A tryptophan on a surface loop marks this site on the Lactobacillus arylesterase, with tyrosines nearby and a helix bearing both acidic and basic side chains.

Target sequence: MKKITLFGDSIFNAYQNGCDTTVITDGLIKALNCPVENLSISGATTVEAMDRLNRIDPNSELVILEFGTNDAASAWGIELEKYQTNLEKIIASIGAERMIITGLSYPDPNNEEINRYYGAKRIRQYNQAAKKAATSKNIPFVNLVAAFANLKDISSYYLEDGQHLTDKGNQLLISILLKAIKEKLQ

Starting minibinder: MEKVKLSEESKKSVAKRLLVFAGLLANGPKYKPDKSTLRFLVKWAEDNGVLELMSEKVPESVRIIKKNL

Modelled complex:
């Protein structure tokens, strides 16, 4: 099996307690028994993502794209139309046929402070834009907003910041990504 | 973190976020941007001369951010 590239933000970097970790990458390597390269940039929007596109290995069989949560941030984000245009450029550069696109990460709805900057309305709006970009090019879409919003005891999946995942949250993310990868490569 | 050459748009985006996050950190501890985001912004700004091209507030923003790393 050829290499898989992860290209996202701090959610793909499994950020915990001051540091990026390798939890997502290692979980995928173990389950798939194939190389996984993580080119994710914690905190990045699609603007910064475009400056790293030249690092994506043209020989990677699959690129999993995860950007938009930081674009949707109310005080430092990117306008919706710009996010949409950036996604189109990123897809054209990577090649739709070898992509999976995830939606945005969904912050803990019980955390008031994180919701002030990553509000559910904007998260859902940008998530719909990501879904539209993916479906318009027949790219499999992994709806992380839906997957996390429907969880029982949802706060147990987040660290104190209401944004980054516990070990339990990271294991759920690994399982969701594995399902999508296996379906794409079958 | 590998050195990345930034487009002009990315330079402006990085500078904007440095200013916003420095303001949040200076005004108290309610929202605390994750340290990996702060590290990425500082590194990309320093590697690309953003401190010198934008606004005199950007170097001060970097100093504030570094105190919180």
């Amino acid at each position: 099996m050829k290499k898989i590239t992860l290209f996202g933000d701090s959610i793909f970097n499994a950020y915990q307690n001051g540091c990026d970790t390798t939890v997502i990458t290692d979980g995928l390597i173990k389950a798939l028994n194939c190389p996984v390269e993580n080119l994710s940039i914690s905190g990045a929007t699609t603007v910064e993502a475009m400056d790293r596109l030249n690092r994506i290995d043209p020989n990677s069989e699959l690129v999993i794209l995860e950007f938009g949560t930081n674009d949707a941030a109310s005080a430092w984000g990117i306008e919706l139309e710009k996010y949409q245009t950036n996604l189109e450029k990123i897809i054209a550069s990577i090649g739709a046929e070898r992509m999976i696109i995830t939606g945005l990460s969904y912050p803990d709805p019980n955390n008031e402070e994180i919701n002030r900057y990553y509000g559910a309305k904007r998260i859902r709006q940008y998530n719909q834009a990501a879904k539209k970009a993916a479906t318009s090019k027949n790219i499999p879409f992994v709806n992380l907003v839906a997957a996390f919003a429907n969880l029982k005891d949802i706060s147990s999946y987040y660290l104190e910041d209401g944004q980054h995942l516990t070990d339990k949250g990271n294991q759920l993310l690994i399982s969701i990504l594995l399902k999508a990868i296996k379906e794409k490569l079958q | 973190m590998e050195k990345v050459k930034l487009s002009e748009e990315s330079k402006k985006s990085v500078a904007k976020r440095l200013l916003v996050f420095a303001g949040l950190l200076a005004n108290g501890p309610k929202y605390k941007p994750d340290k990996s985001t702060l590290r990425f912004l500082v590194k990309w700004a320093e590697d690309n001369g953003v401190l010198e091209l934008m606004s005199e507030k950007v170097p001060e923003s970097v100093r504030i951010i570094k105190k919180n790393l």

All structures and outcomes here were computed predictions, not measurements. Each mutant was made from the best design so far, the template. Mutated residues belong to the binder, and their contact partners to the target.

The first mutant was R17I/S36Y. Binder Arg17 had paired with target Glu48, hydrogen-bonded to the Gly43 backbone and leaned on Trp76, while Ser36 touched Tyr15 and bonded to Asp20. Carrying both mutations, the binder was predicted to attach far less firmly. No reliable pose emerged, so lost polar contacts and crowding were only possible explanations.

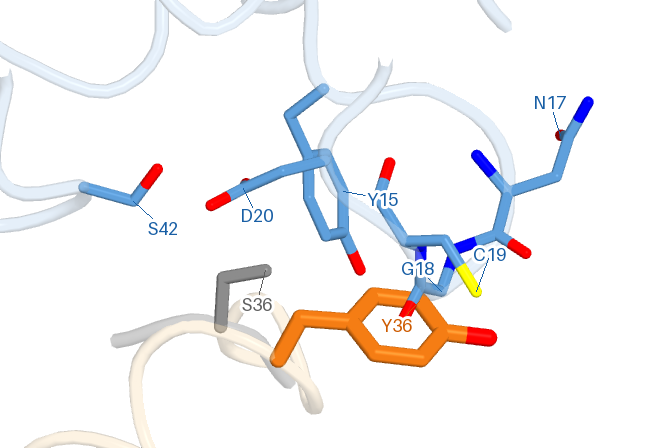
S36Y overlaid on the template pose near target Tyr15 and Asp20, with the old side chain gray, the new one orange and target residues blue. Here and below, any dashes link polar atoms that lie close in one sampled model; the text follows the consensus of the predictions, so the two can differ.

K16D/R17Y/S36Q/W44M replaced the same two residues, plus Lys16, which grazed the target's Trp76 loop, and Trp44, which lay against Ile41 and Glu48. In simulations, this mutant was predicted to bind far less favorably than the template. Its placement was uncertain, and removing both Arg17 and Trp44 from around target Glu48 may have contributed.

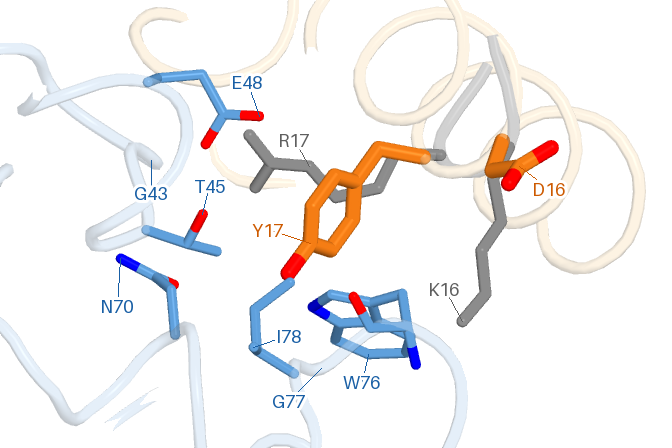
R17Y and K16D overlaid on the template pose near target Glu48, Trp76 and Gly77.

In Y31P/S36G/W44D/L51T, Ser36 and Trp44 changed along with Leu51, off the interface, and Tyr31, which nestled among target Trp76, Glu113, Ile114, Tyr117 and Tyr118. The predicted effect was strongly detrimental. Asp44 found target Arg52, but Pro31 reached only Glu113 and Tyr117 and lost the backbone hydrogen bond to Glu113. Proline, lacking both an aromatic ring and an amide hydrogen, was the likeliest culprit.

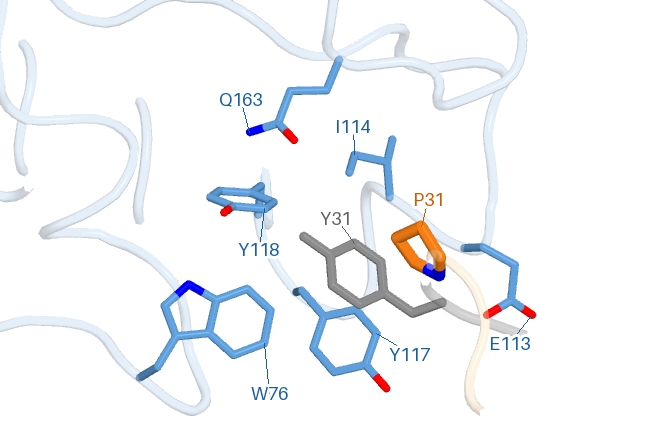
Y31P among target Trp76, Glu113 and Tyr117.

R17Q/Y31F/F40R altered Arg17, Tyr31 and Phe40, which had covered target Ile41, Gly43, Ala44 and Glu48. The mutant was predicted to gain affinity and became the template. Gln17 still reached Glu48 and Trp76, Phe31 kept the tyrosine's contacts, and Arg40 bonded to the target's Ser42 backbone. The ring's hydroxyl seemed dispensable, though no single mutation could be credited.

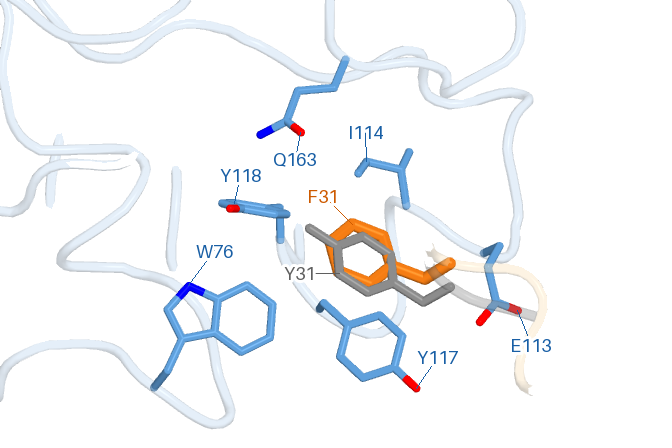
Y31F among target Trp76, Ile114, Tyr117 and Tyr118.

S13A/F31Y/R40Y restored that hydroxyl, removed Ser13's hydrogen bond to target Glu48, and replaced Arg40 beside Ile41 and Ser42. With these mutations, the binder was expected to attach much less firmly, and it could not be placed reliably. Since Tyr31 had fitted the starting complex, the lost hydrogen bonds seemed the likelier cause.

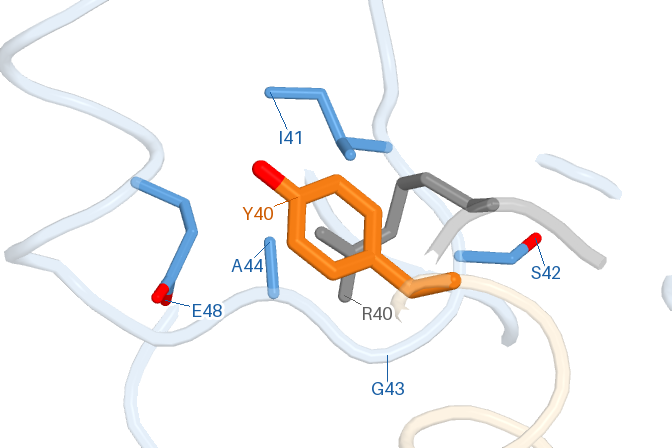
R40Y beside target Ile41, Ser42 and Glu48.

E2D/E9Y/S36R changed Glu2, paired with target Arg52 and Arg55, Glu9, which touched Val47 and paired with Lys82, and Ser36 beside Tyr15. The modelled mutant bound far less favorably than the template, with no dependable pose. Losing the Lys82 salt bridge or crowding Tyr15 could have been responsible.

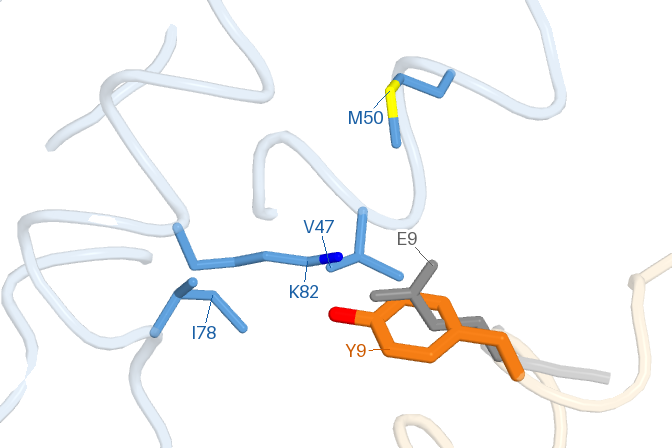
E9Y overlaid on the template pose near target Val47 and Lys82.

V20L/K30R enlarged Val20, on target Trp76, and Lys30, against Glu113. The computed effect was detrimental. Both contacts survived, but Arg30 approached the like-charged target Arg116, and binder Gln17 came off Trp76. The larger leucine may have disturbed its neighbors around the indole.

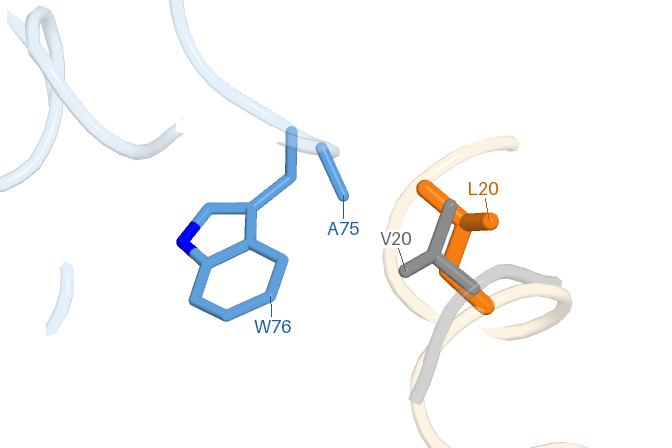
V20L beside target Ala75 and Trp76.

L6K/S13N/V20F replaced Leu6, which skimmed target Asp51, Ser13 at Glu48 and Val20 at Trp76. The mutant was predicted to lose affinity. Lys6 lay against Asp51, Asn13 added a bond to Thr45, and Phe20 spread onto Ala75 and Tyr117. However, the binder's N-terminal loop lost its Arg55 salt bridge and backbone bond to Asp51, perhaps outweighing those additions.

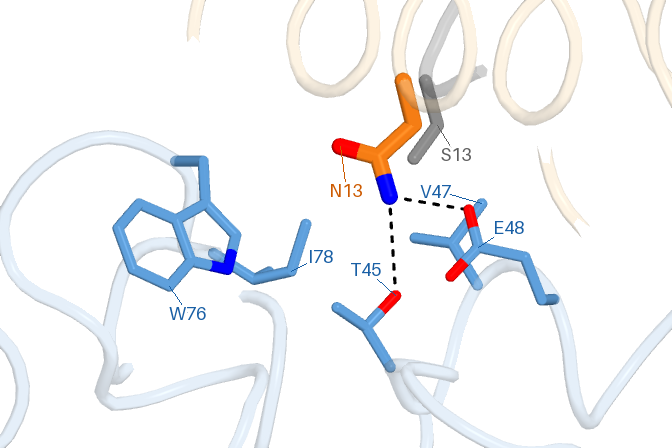
S13N beside target Thr45 and Glu48.

Q17V/P29H/F31I/T37Q changed Gln17 at target Glu48 and Trp76, Pro29 on the fringe of Glu113 and Tyr117, Phe31 in its aromatic pocket, and Thr37, bonded to the Gly43 backbone. So altered, the binder was predicted to hold far less firmly. No trustworthy pose resulted; isoleucine may have been a poor substitute for the flat ring.

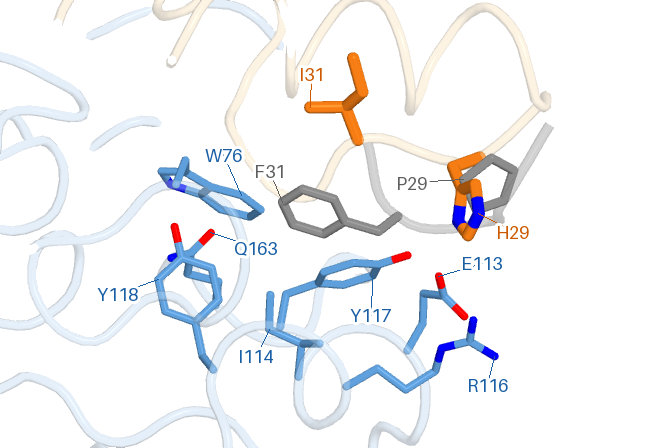
F31I and P29H overlaid on the template pose near target Trp76, Glu113 and Tyr117.

Next came E9K/F21Y/S36D, at residues that had met target Lys82, Trp76 and Asp20, respectively. In simulations, it was predicted to bind much less favorably than the template and had no clear placement. Repulsion was plausible, since the template geometry would put Lys9 by target Lys82 and Asp36 by target Asp20.

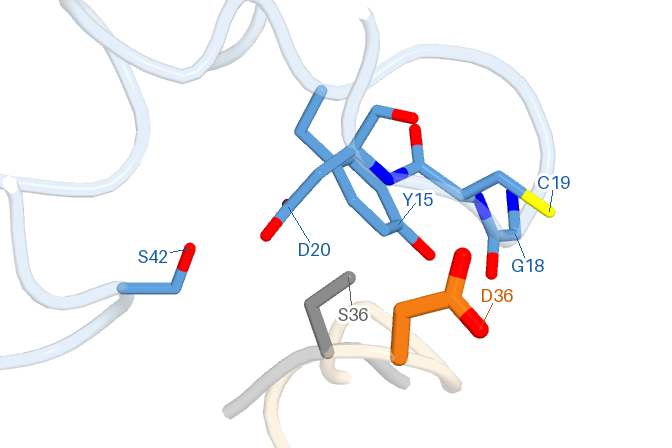
S36D overlaid on the template pose near target Tyr15 and Asp20.

E2G/S13F/Q17F/L24R removed Glu2's salt bridges, put rings where Ser13 and Gln17 had bonded to target Glu48, and replaced Leu24 on Tyr117. The predicted effect was severely detrimental. The pose was unresolved, but two phenylalanines on successive helical turns may have been too bulky.

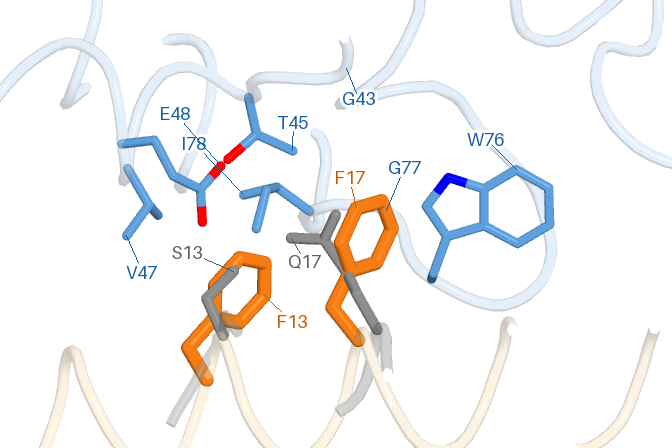
S13F and Q17F overlaid on the template pose near target Glu48 and Trp76.

S7Y/W44K replaced Ser7, which held target Asp51 through both backbone and side chain, and Trp44 on Ile41 and Glu48. The mutant was expected to lose a great deal of affinity, and no convincing complex formed in the model. Besides the loss of the serine hydroxyl, Lys44 may have been repelled by target Arg52.

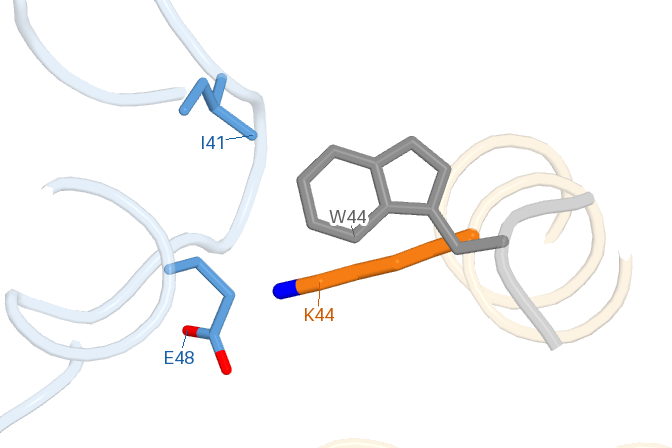
W44K overlaid on the template pose near target Ile41 and Glu48.

V20E/F21V/S36Y changed Val20 and Phe21, both on target Trp76, and Ser36 at Tyr15 and Asp20. Carrying these, the binder was predicted to attach far less firmly. It shifted position, with Tyr36 against target Tyr15, Ser42, Gly43 and His164. Val21 still met Trp76, but Glu20 hardly did, suggesting that the indole had lost nonpolar cover while the bulky tyrosine displaced the binder.

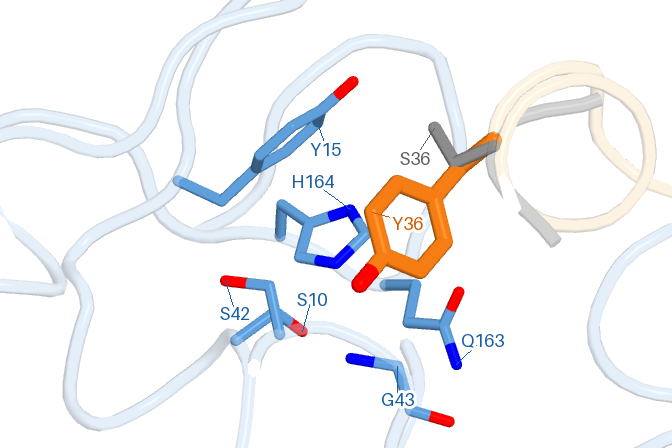
S36Y near target Tyr15, Gly43 and His164, with the old binder overlaid on the new pose.

K30R/R39K exchanged basic residues at Lys30, against target Glu113, and Arg39, bonded to the Gly18 backbone. The modelled mutant bound about as favorably as the template, which was retained. Lys39 made no lasting contact, so the Gly18 bond appeared expendable. Arg30 again neared target Arg116, pointing to Leu20 as the probable liability in V20L/K30R.

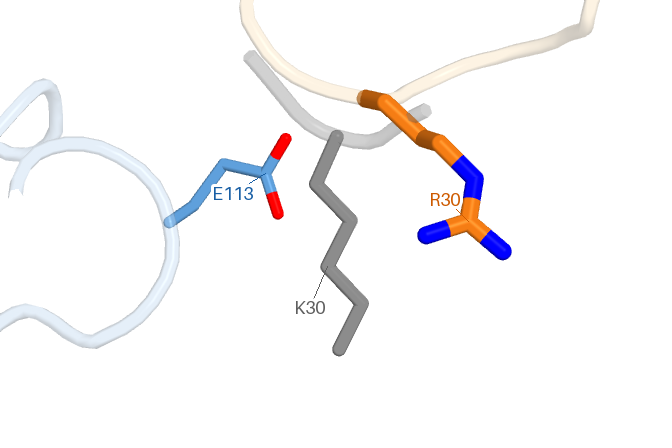
K30R beside target Glu113.

L6H/S7N altered two neighbors at target Asp51, the loosely touching Leu6 and the hydrogen-bonded Ser7. The computed effect was strongly detrimental. His6 bonded to Asp51, but Asn7 scarcely reached it, and the binder's loop lost contacts with Arg52 and Arg55. A short serine probably helped seat that loop.

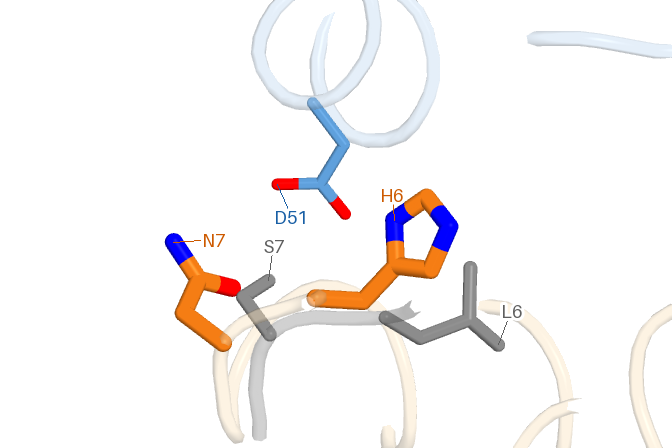
S7N and L6H beside target Asp51.

E2K/S13V/S36A/W44D replaced Glu2 at target Arg52 and Arg55, Ser13 at Glu48, Ser36 at Tyr15 and Asp20, and Trp44 at Ile41 and Glu48. This mutant was predicted to gain affinity and became the template. Val13 settled on Val47, Ala36 stayed against Tyr15, and Asp44 paired with Arg52. Binder Arg40 now paired with target Glu48, and the backbones of Lys2 and Lys3 bonded to Arg55. Together these apparently outweighed the lost hydrogen bonds and the like charges facing Lys2 and Asp44. W44D had also accompanied Y31P, a reminder that a combination's fate says little about each member.

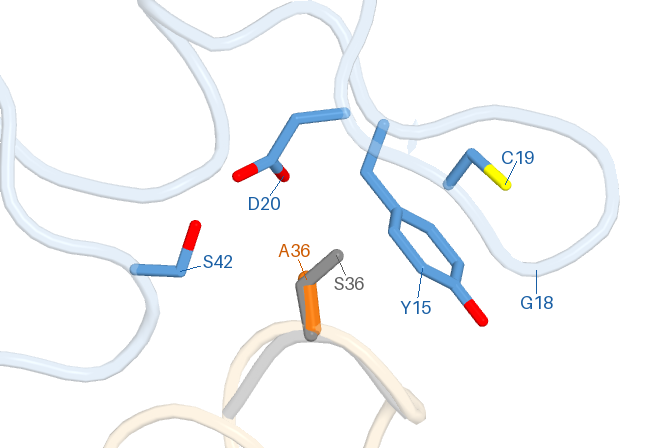
S36A beside target Tyr15 and Asp20.

L19I/E52K changed binder Leu19 and Glu52, neither in steady contact with the target. With this pair, the binder was expected to attach more firmly, and both were carried forward. The new residues also stayed off the interface, although binder Leu24 now reached target Trp76. Subtle helix repacking was possible, but the contacts did not establish a cause.

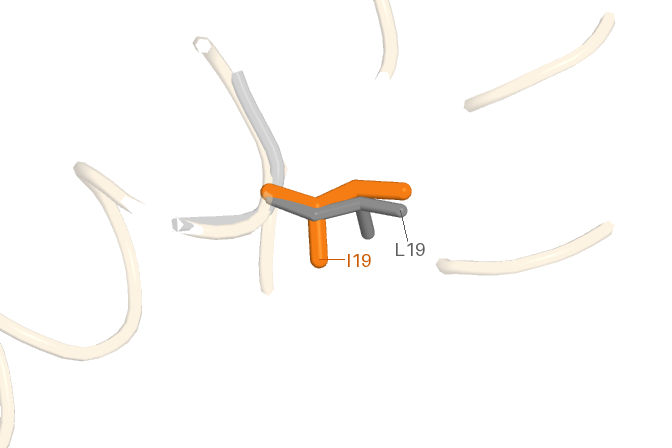
L19I, with no target residue close enough to be drawn.

K2W/S7Y/V13H/K35L replaced Lys2 on target Arg55, Ser7 at Asp51, Val13 on Val47, and Lys35, whose backbone bonded to Tyr15. In simulations, it was predicted to bind less favorably than the template. His13 bonded to Glu48 and the Trp76 backbone, but Trp2 only brushed Arg55, Tyr7 lacked the serine's side-chain bond, and binder Arg40 lost its Glu48 salt bridge. The new contacts presumably failed to repay those losses.

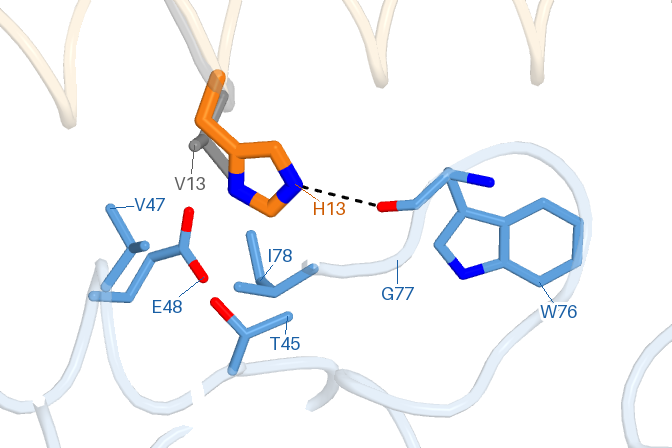
V13H among target Thr45, Glu48, Trp76 and Ile78.

The best design therefore carried E2K/S13V/R17Q/L19I/Y31F/S36A/F40R/W44D/E52K. It had a confidently modelled interface and was predicted to bind far better than the start.

Final sequence: MKKVKLSEESKKVVAKQLIVFAGLLANGPKFKPDKATLRRLVKDAEDNGVLKLMSEKVPESVRIIKKNL

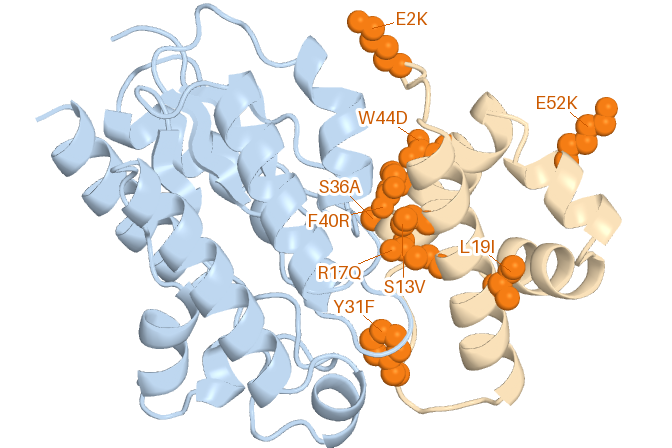
The final complex, with the target pale blue, the binder pale orange and side chains that differ from the start as orange spheres.

Overall, the predictions favored a binder that surrounded target Trp76 with Gln17 and the nonpolar Val20, Phe21 and Leu24, and set the ring of Phe31 among target Trp76, Ile114, Tyr117 and Tyr118. Along the target's charged helix, they favored binder Ser7 and Ser10 bonding to Asp51, a compact Val13 on Val47, and Arg40 and Asp44 pairing with Glu48 and Arg52, while binder Glu9 met Lys82 nearby. Binder position 36 did best with a small alanine or serine against target Tyr15. The changes to avoid, inferred mostly from combined mutations, were bulk at binder positions 7, 13, 20 and 36, loss of the ring at 31, charge in the nonpolar cover of target Trp76, and like charges facing target Lys82 or Asp20.